How do you grip a protein surface that offers charged and polar side chains, with only a few hydrophobic ones? Arginines, glutamates and glutamines are comfortable in water, so a binder that covers them must repay the lost hydration with close contact, hydrogen bonds or opposite charges. That is our problem on an ANTAR domain-containing protein from an Actinomycetes bacterium.

Here is the target: MQDRRSTETVPSIDTADESALESRLQALEAENAQLRQALESRVLIEQAKGCVSARCDVPIDAAFEMIRRMTRSARREIHEFAAEIVANRGHFTAE

And here is our starting minibinder, 65 residues long: QSLEEEKEIVRKRLEQILKYNKTPEERREKIWEIISEYQDGFYGYLLYKFIREFLKERGLEELLQ

A model of the two together, with the target as the first chain:
């Protein structure tokens, strides 16, 4: 009869340590995703500023104020509105 | 300041808004003041999504239209 238990492989890390490491990894992955989302949302605003500036022939700062005013009057969240402006690059006016 | 710290500040403000403002229009106005206040910050969109979830959990998502 031959012993095939060569899989006892818990040398220096027990189950509690592995669970703690996995939790820390998940937390870091979540933070990374949040930072990426925050960065992407800021990029959308900058792109929308460029679109409005070009279509309305106004400086970037004026385009940003136009976007803010429109989102405020329509009670739109600015990042979602910017995404619509960028997606409708050829048509950003209220229809 | 971390996103979780910002969420805690916003959560407390939302709770105060709901406690002391009872009409939908008063609540809507003050909630959109918070959204506008944070929208230029790095975490602005994430805080907006947090606000949306906070309201959804309480059946008040219509305050965002």
């Amino acid at each position: 009869m031959q012993d095939r238990r060569s899989t006892e492989t818990v040398p220096s890390i027990d189950t509690a340590d592995e669970s703690a490491l996995e939790s820390r990894l998940q937390a870091l992955e979540a933070e990374n995703a949040q930072l990426r989302q925050a960065l992407e949302s800021r990029v959308l605003i900058e792109q929308a500023k460029g679109c409005v500036s070009a279509r309305c022939d106004v400086p970037i700062d004026a385009a940003f104020e136009m976007i803010r005013r429109m989102t405020r009057s329509a009670r739109r969240e600015i990042h979602e509105f910017a995404a619509e402006i960028v997606a409708n690059r050829g048509h950003f006016t209220a229809e | 300041q971390s996103l979780e710290e910002e969420k805690e500040i916003v959560r407390k403000r939302l709770e105060q808004i709901l406690k002391y403002n009872k009409t939908p229009e008063e609540r809507r106005e003050k909630i959109w003041e918070i959204i506008s206040e944070y929208q230029d910050g790095f975490y602005g969109y994430l805080l907006y999504k947090f606000i949306r979830e906070f309201l959804k959990e309480r059946g008040l998502e219509e305050l965002l239209q």

Every structure here is predicted, and every change in binding is a computational model's judgment of that structure, with nothing measured.

Binder helix 2 faces the target's arginine-rich stretch from R68 to R76. The following binder loop meets target L35, A38 and R42, and helix 3 reaches target Q34, Q37, E77 and E80. Substitutions always refer to the binder, and we compare each variant with the running best, initially this design.

## Variant 1: helix 3 and scattered sites

We begin with L3F, D40S, Y45L and Q65R, and computed binding falls sharply. The model cannot place this binder reliably. Binder D40 had paired with target R68, and Y45 had hydrogen-bonded to target E80. Serine lacks the charge and leucine the hydroxyl, so either could contribute.

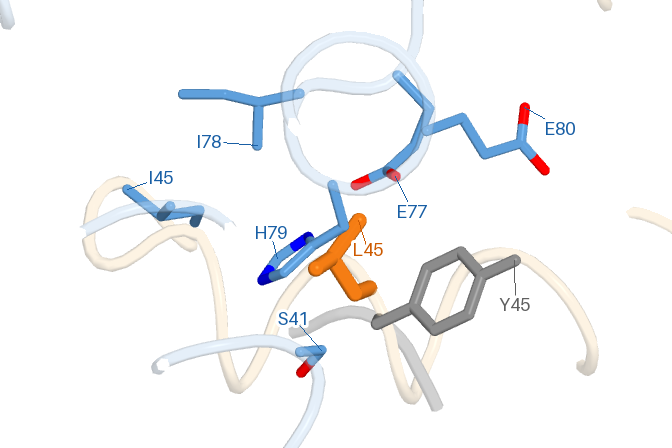
Y45L overlaid on the earlier pose near target S41, E77, H79 and E80, with the old side chain gray, the new one orange and target residues blue. In every panel, a dashed line is a polar contact in that particular model; the text follows the consensus of the predictions, so the two can differ.

## Variant 2: positions 7 and 36

With K7R and S36F, the modelled interaction gets stronger. In helix 2, serine only grazed target R72, whereas phenylalanine rests against T71 and R72. An aromatic face suits arginine's flat, charged end, and is the likelier contributor because binder R7 makes no lasting contact. Binder F42 also picks up target L39, though Y45 loses its hydrogen bond. Both substitutions enter the running best.

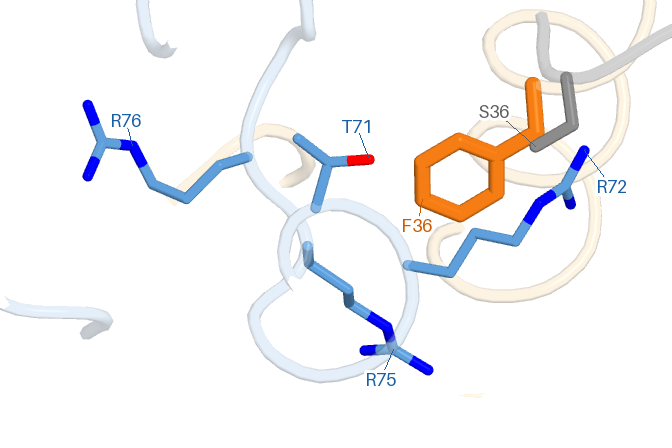
S36F beside target T71, R72, R75 and R76.

## Variant 3: positions 28, 43 and 46

R28A, Y43W and L46N bring a large predicted loss. All three sites had touched the target: binder R28 at R75, Y43 at L35, and L46 at Q34 and Q37. With no trustworthy pose, we cannot tell which change matters.

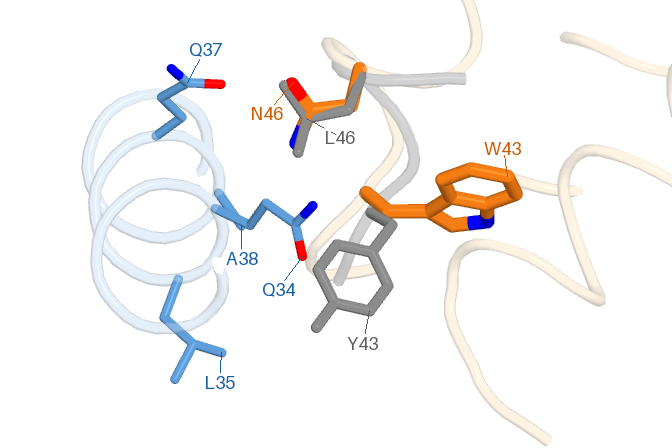
L46N and Y43W overlaid on the earlier pose near target Q34, L35, Q37 and A38.

## Variant 4: positions 28, 46 and 48

Now take R28A and L46N with Y48F, and computed binding goes up. Alanine removes a positive charge beside target R75, presumably easing repulsion. In helix 3, leucine merely leaned on the target's glutamines, while asparagine hydrogen-bonds to Q37 and the backbone of Q34.

Binder F48 keeps tyrosine's contact with target E77, and Y45 recovers its bond to E80. We carry all three forward. Evidently R28A and L46N alone do not explain the previous loss.

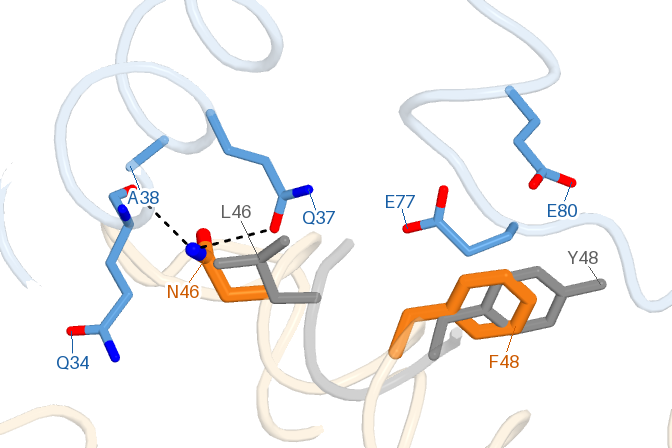
L46N and Y48F with target Q34, Q37, E77 and E80.

## Variant 5: the rings of helix 2

R7G, W32F and F36Y are computed to be strongly unfavorable, and the pose becomes uncertain. Binder W32 had covered target R75, R76 and E77, which a smaller ring may struggle to do. The added hydroxyl at 36 and a helix-loosening glycine at 7 are also suspects.

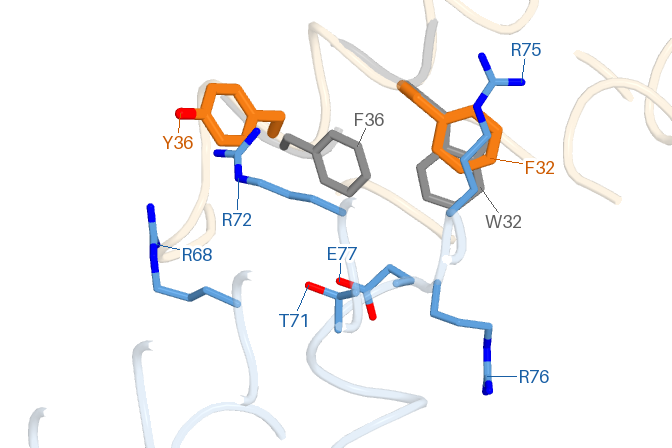
W32F and F36Y overlaid on the earlier pose near target T71, R72, R75, R76 and E77.

## Variant 6: positions 29 and 43

Pair E29A with Y43W, and the modelled interaction gets much weaker. Binder E29 only brushed target R75, while Y43 lay against L35 and A38. No dependable pose emerges, and those earlier contacts do not explain the size of the loss.

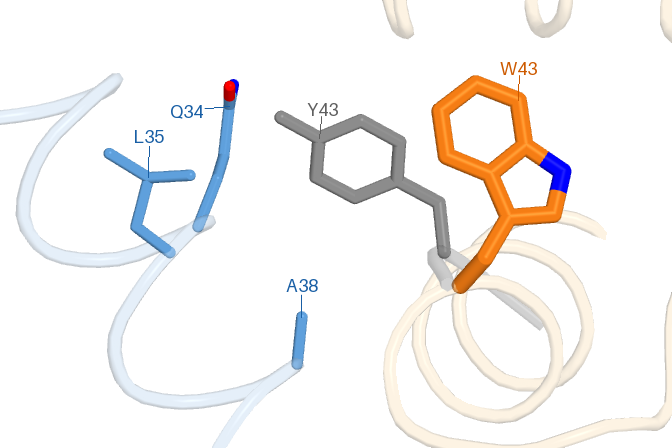
Y43W overlaid on the earlier pose beside target Q34, L35 and A38.

## Variant 7: helix 2 and the loop

E29A and Y43W, together with I31V and Q39E, give a predicted gain. Binder Q39 touched target I78. Glutamate keeps that contact and adds salt bridges to R68 and R72. In the loop, W43 extends across target Q34 as well as L35 and A38, and binder F36 gains a backbone hydrogen bond with target R72.

Only I31V and Q39E separate this from variant 6. Since V31 has no persistent target contact, the new charge is the more plausible cause, though it is not isolated. All four join the running best.

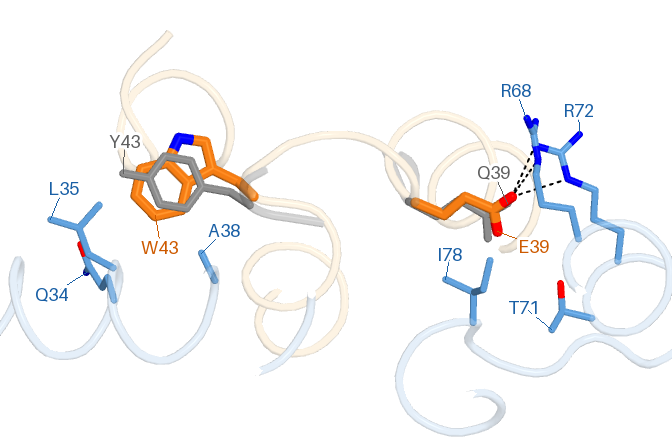
Q39E and Y43W with target Q34, L35, A38, R68, R72 and I78.

## Variant 8: acids and a loop glycine

The combination E4K, F36D, E39D and G41W is far inferior by the score, with no settled placement. It removes the ring beside target R72 and shortens the acid that reached R68 and R72. It also puts a bulky tryptophan where glycine skimmed target R42, possibly crowding the loop.

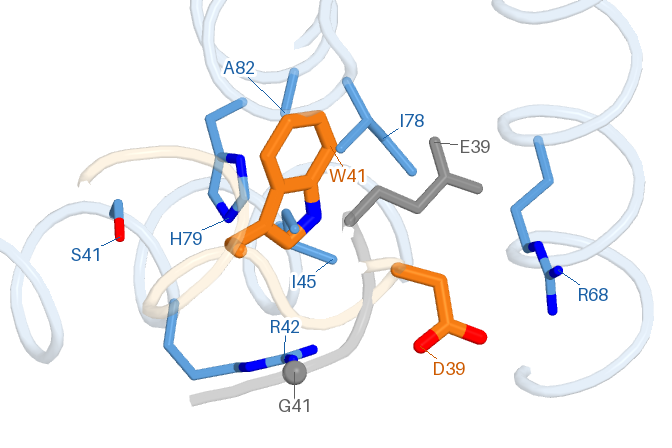
G41W and E39D overlaid on the earlier pose near target R42, R68, I78 and H79.

## Variant 9: helix 1, the loop and position 45

For L3Q, E4L, D40S and Y45E, computed binding drops steeply, and the binder's position is unresolved. Its Y45 had nestled among target Q37, S41, E77, H79 and E80. Glutamate there would trade a broad ring for a negative charge near the target's own acids, a plausible cost among several changes.

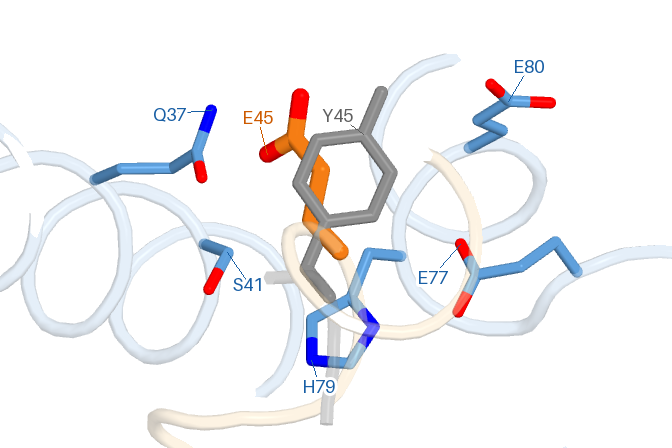
Y45E overlaid on the earlier pose among target Q37, S41, E77, H79 and E80.

## Variant 10: the loop and helix 3

G41V, Y45A, N46I and K49D produce a large predicted loss. Here the binder adopts a different pose, with V41 against a hydrophobic patch including target M66, I67 and F81, A45 against M66, and I46 against C56. Removing the tyrosine ring and asparagine's hydrogen bonds may release the original site, and the new contacts apparently do not compensate.

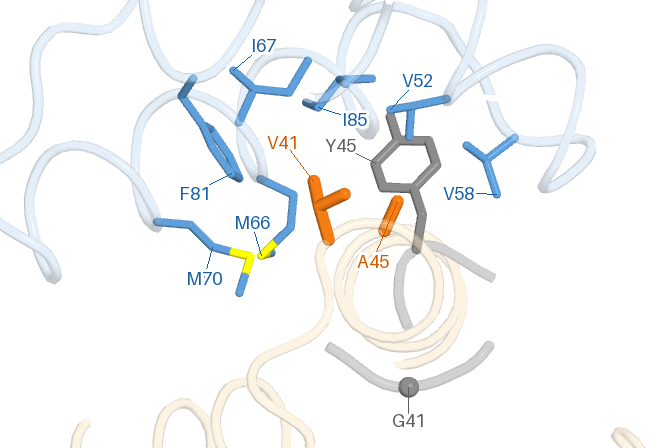
Y45A and G41V, with the old binder overlaid on the new pose, near target V52, M66, I67, M70 and F81.

## Variant 11: positions 29, 36, 46 and 49

With A29L, F36D, N46L and K49T, the modelled interaction gets weaker. Binder D36 forms a salt bridge with target R72 but gives up contact with T71. Leucine at 46 touches the target's glutamines without hydrogen-bonding, and binder T49 and Y45 lose touch with target Q37. A new charge pair, then, does not guarantee a net gain.

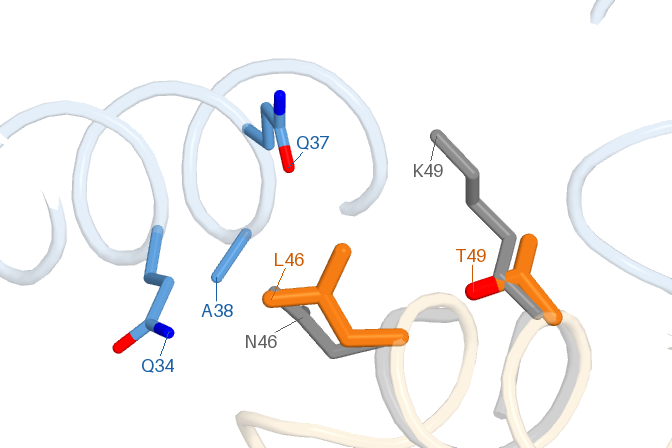
N46L and K49T beside target Q34, Q37 and A38.

## Variant 12: facing the arginines

W32Y, F36W and E39R are computed to be very unfavorable. Without a credible pose we can only infer why. Arginine at 39 would face target R68 and R72, replacing attraction with repulsion, while both neighboring binder rings change size.

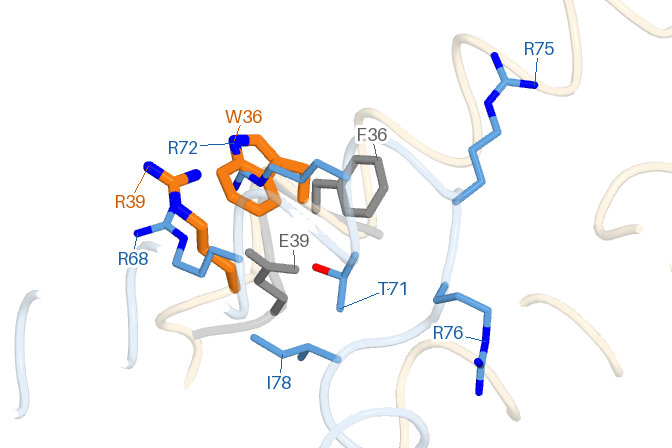
F36W and E39R overlaid on the earlier pose near target R68, T71, R72 and I78.

## Variant 13: three rings and a charge

Next come F36L, W43M, Y45M and R52E, and computed binding goes far down. The model finds no convincing arrangement. Flexible side chains may fill the rings' places poorly, and binder R52, which formed a salt bridge with target E80, now carries the same charge as that partner.

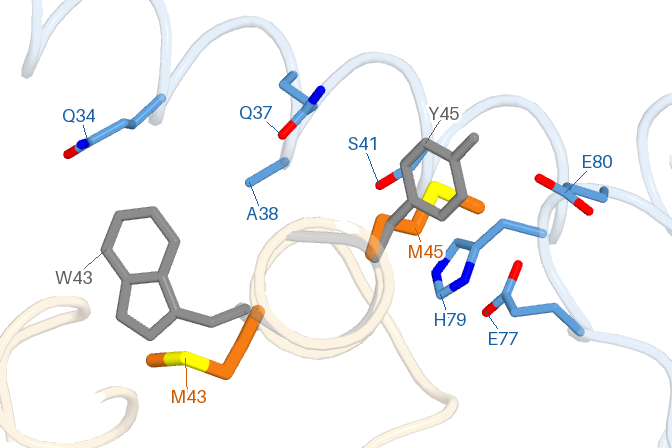
Y45M and W43M overlaid on the earlier pose near target Q34, A38, S41, H79 and E80.

## Variant 14: the rings of helix 3

Y45P with F48Y is much inferior by the score, and leaves the pose in doubt. Proline removes the ring and hydroxyl that engaged target E80, and constrains the backbone. Tyrosine at 48 already sat against target E77 in earlier designs, so proline is the stronger suspect.

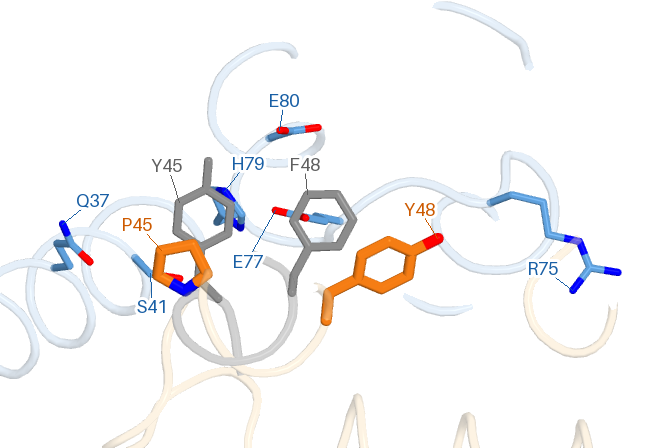
Y45P and F48Y near target Q37, S41, E77, H79 and E80.

## Variant 15: neighboring acids

Under E39L and D40E, the modelled interaction weakens greatly, with no reliable docking. Leucine might still touch target I78 but cannot form salt bridges with R68 and R72. Lengthening binder D40 could also disturb its backbone hydrogen bond with target R42.

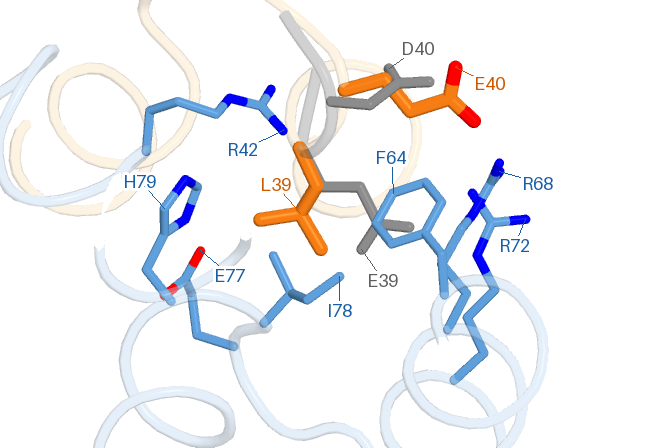
E39L and D40E overlaid on the earlier pose near target R42, R68, R72 and I78.

## Variant 16: positions 43, 48 and 56

W43P, F48Y and K56R lead to a heavy predicted loss and an uncertain pose. Proline could hardly cover target Q34, L35 and A38 as tryptophan did, and may reshape the loop. Binder K56 had no stable target contact to lose.

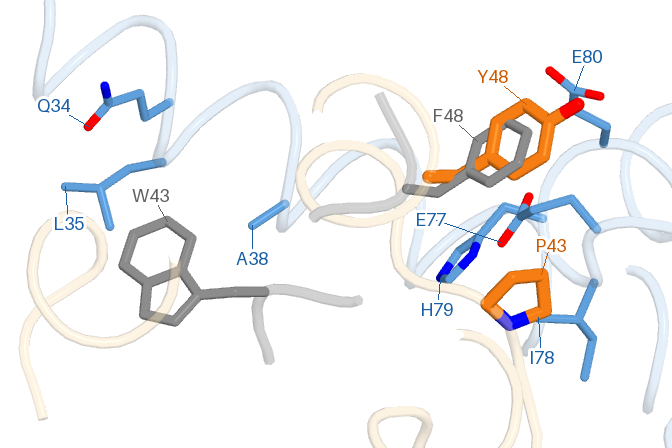
F48Y and W43P overlaid on the earlier pose near target Q34, L35, A38 and E77.

## Variant 17: positions 28, 39 and 49

A28F, E39A and K49Q send computed binding sharply down. Binder F28 reaches target R72 and R75, and other new contacts appear, including a backbone hydrogen bond between binder A39 and target H79. But the salt bridges from 39 vanish, W32 leaves target R75 and R76, and Q49 leaves target Q37. The lost contacts seem to outweigh the new ones.

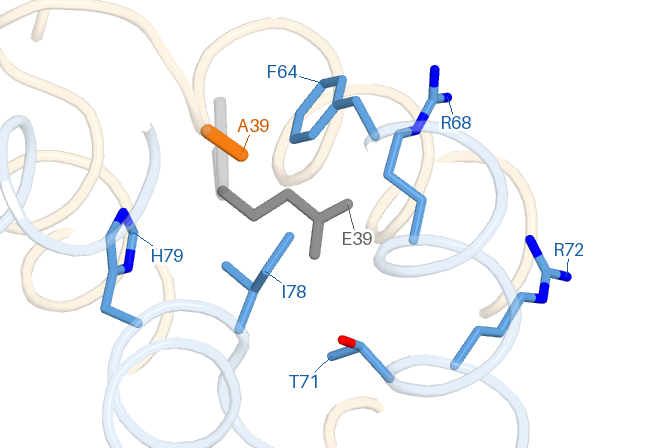
E39A among target F64, R68, R72, I78 and H79.

## Variant 18: positions 3 and 52

L3M and R52V are computed to be highly unfavorable, and the binder cannot be placed with assurance. Its L3 had rested against target Q34, and R52 had paired with target E80. Losing that salt bridge is a reasonable explanation, though methionine's effect is not separated from it.

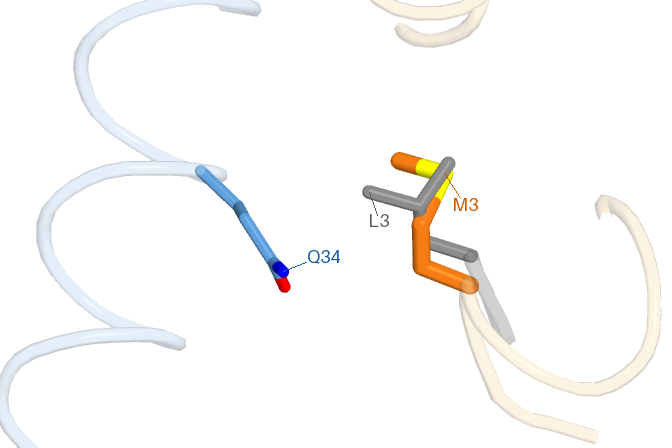
L3M overlaid on the earlier pose beside target Q34.

## What this target wants

The overall best is variant 7, with a confidently modelled interface and predicted binding far stronger than the start's. It carries K7R, R28A, E29A, I31V, S36F, Q39E, Y43W, L46N and Y48F.

Its sequence is: QSLEEEREIVRKRLEQILKYNKTPEERAAKVWEIIFEYEDGFWGYNLFKFIREFLKERGLEELLQ

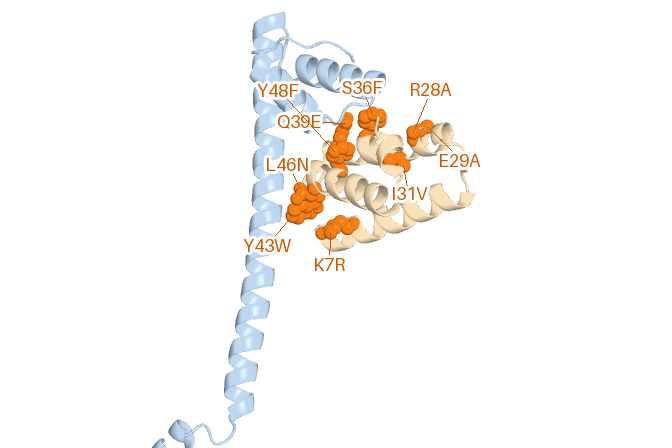
The final complex, with the target pale blue, the binder pale orange and side chains that differ from the start as orange spheres.

Because the substitutions come in groups, these preferences are inferences. Along the target's arginines, the predictions favor aromatic faces and a well-placed acid: binder W32 against R75 through E77, F36 against T71 and R72, and E39 bridging R68 and R72. A small, neutral residue suits binder position 28.

In the binder loop, they favor keeping D40 and G41, with F42 and W43 covering target L35 and A38. Tryptophan at 43 is favored only in the design that also has V31 and E39.

In helix 3, they favor Y45 hydrogen-bonding to target E80, R52 pairing with that same acid, and F48 against E77. Around the target's glutamines, binder N46 supplies hydrogen bonds, with L3 against Q34 and K49 against Q37.

The predictions argue against putting like charges face to face, neutralizing or shortening binder E39, and trading the interface rings for small side chains or proline. They favor covering this polar surface with rings while giving its charges and amides suitable partners.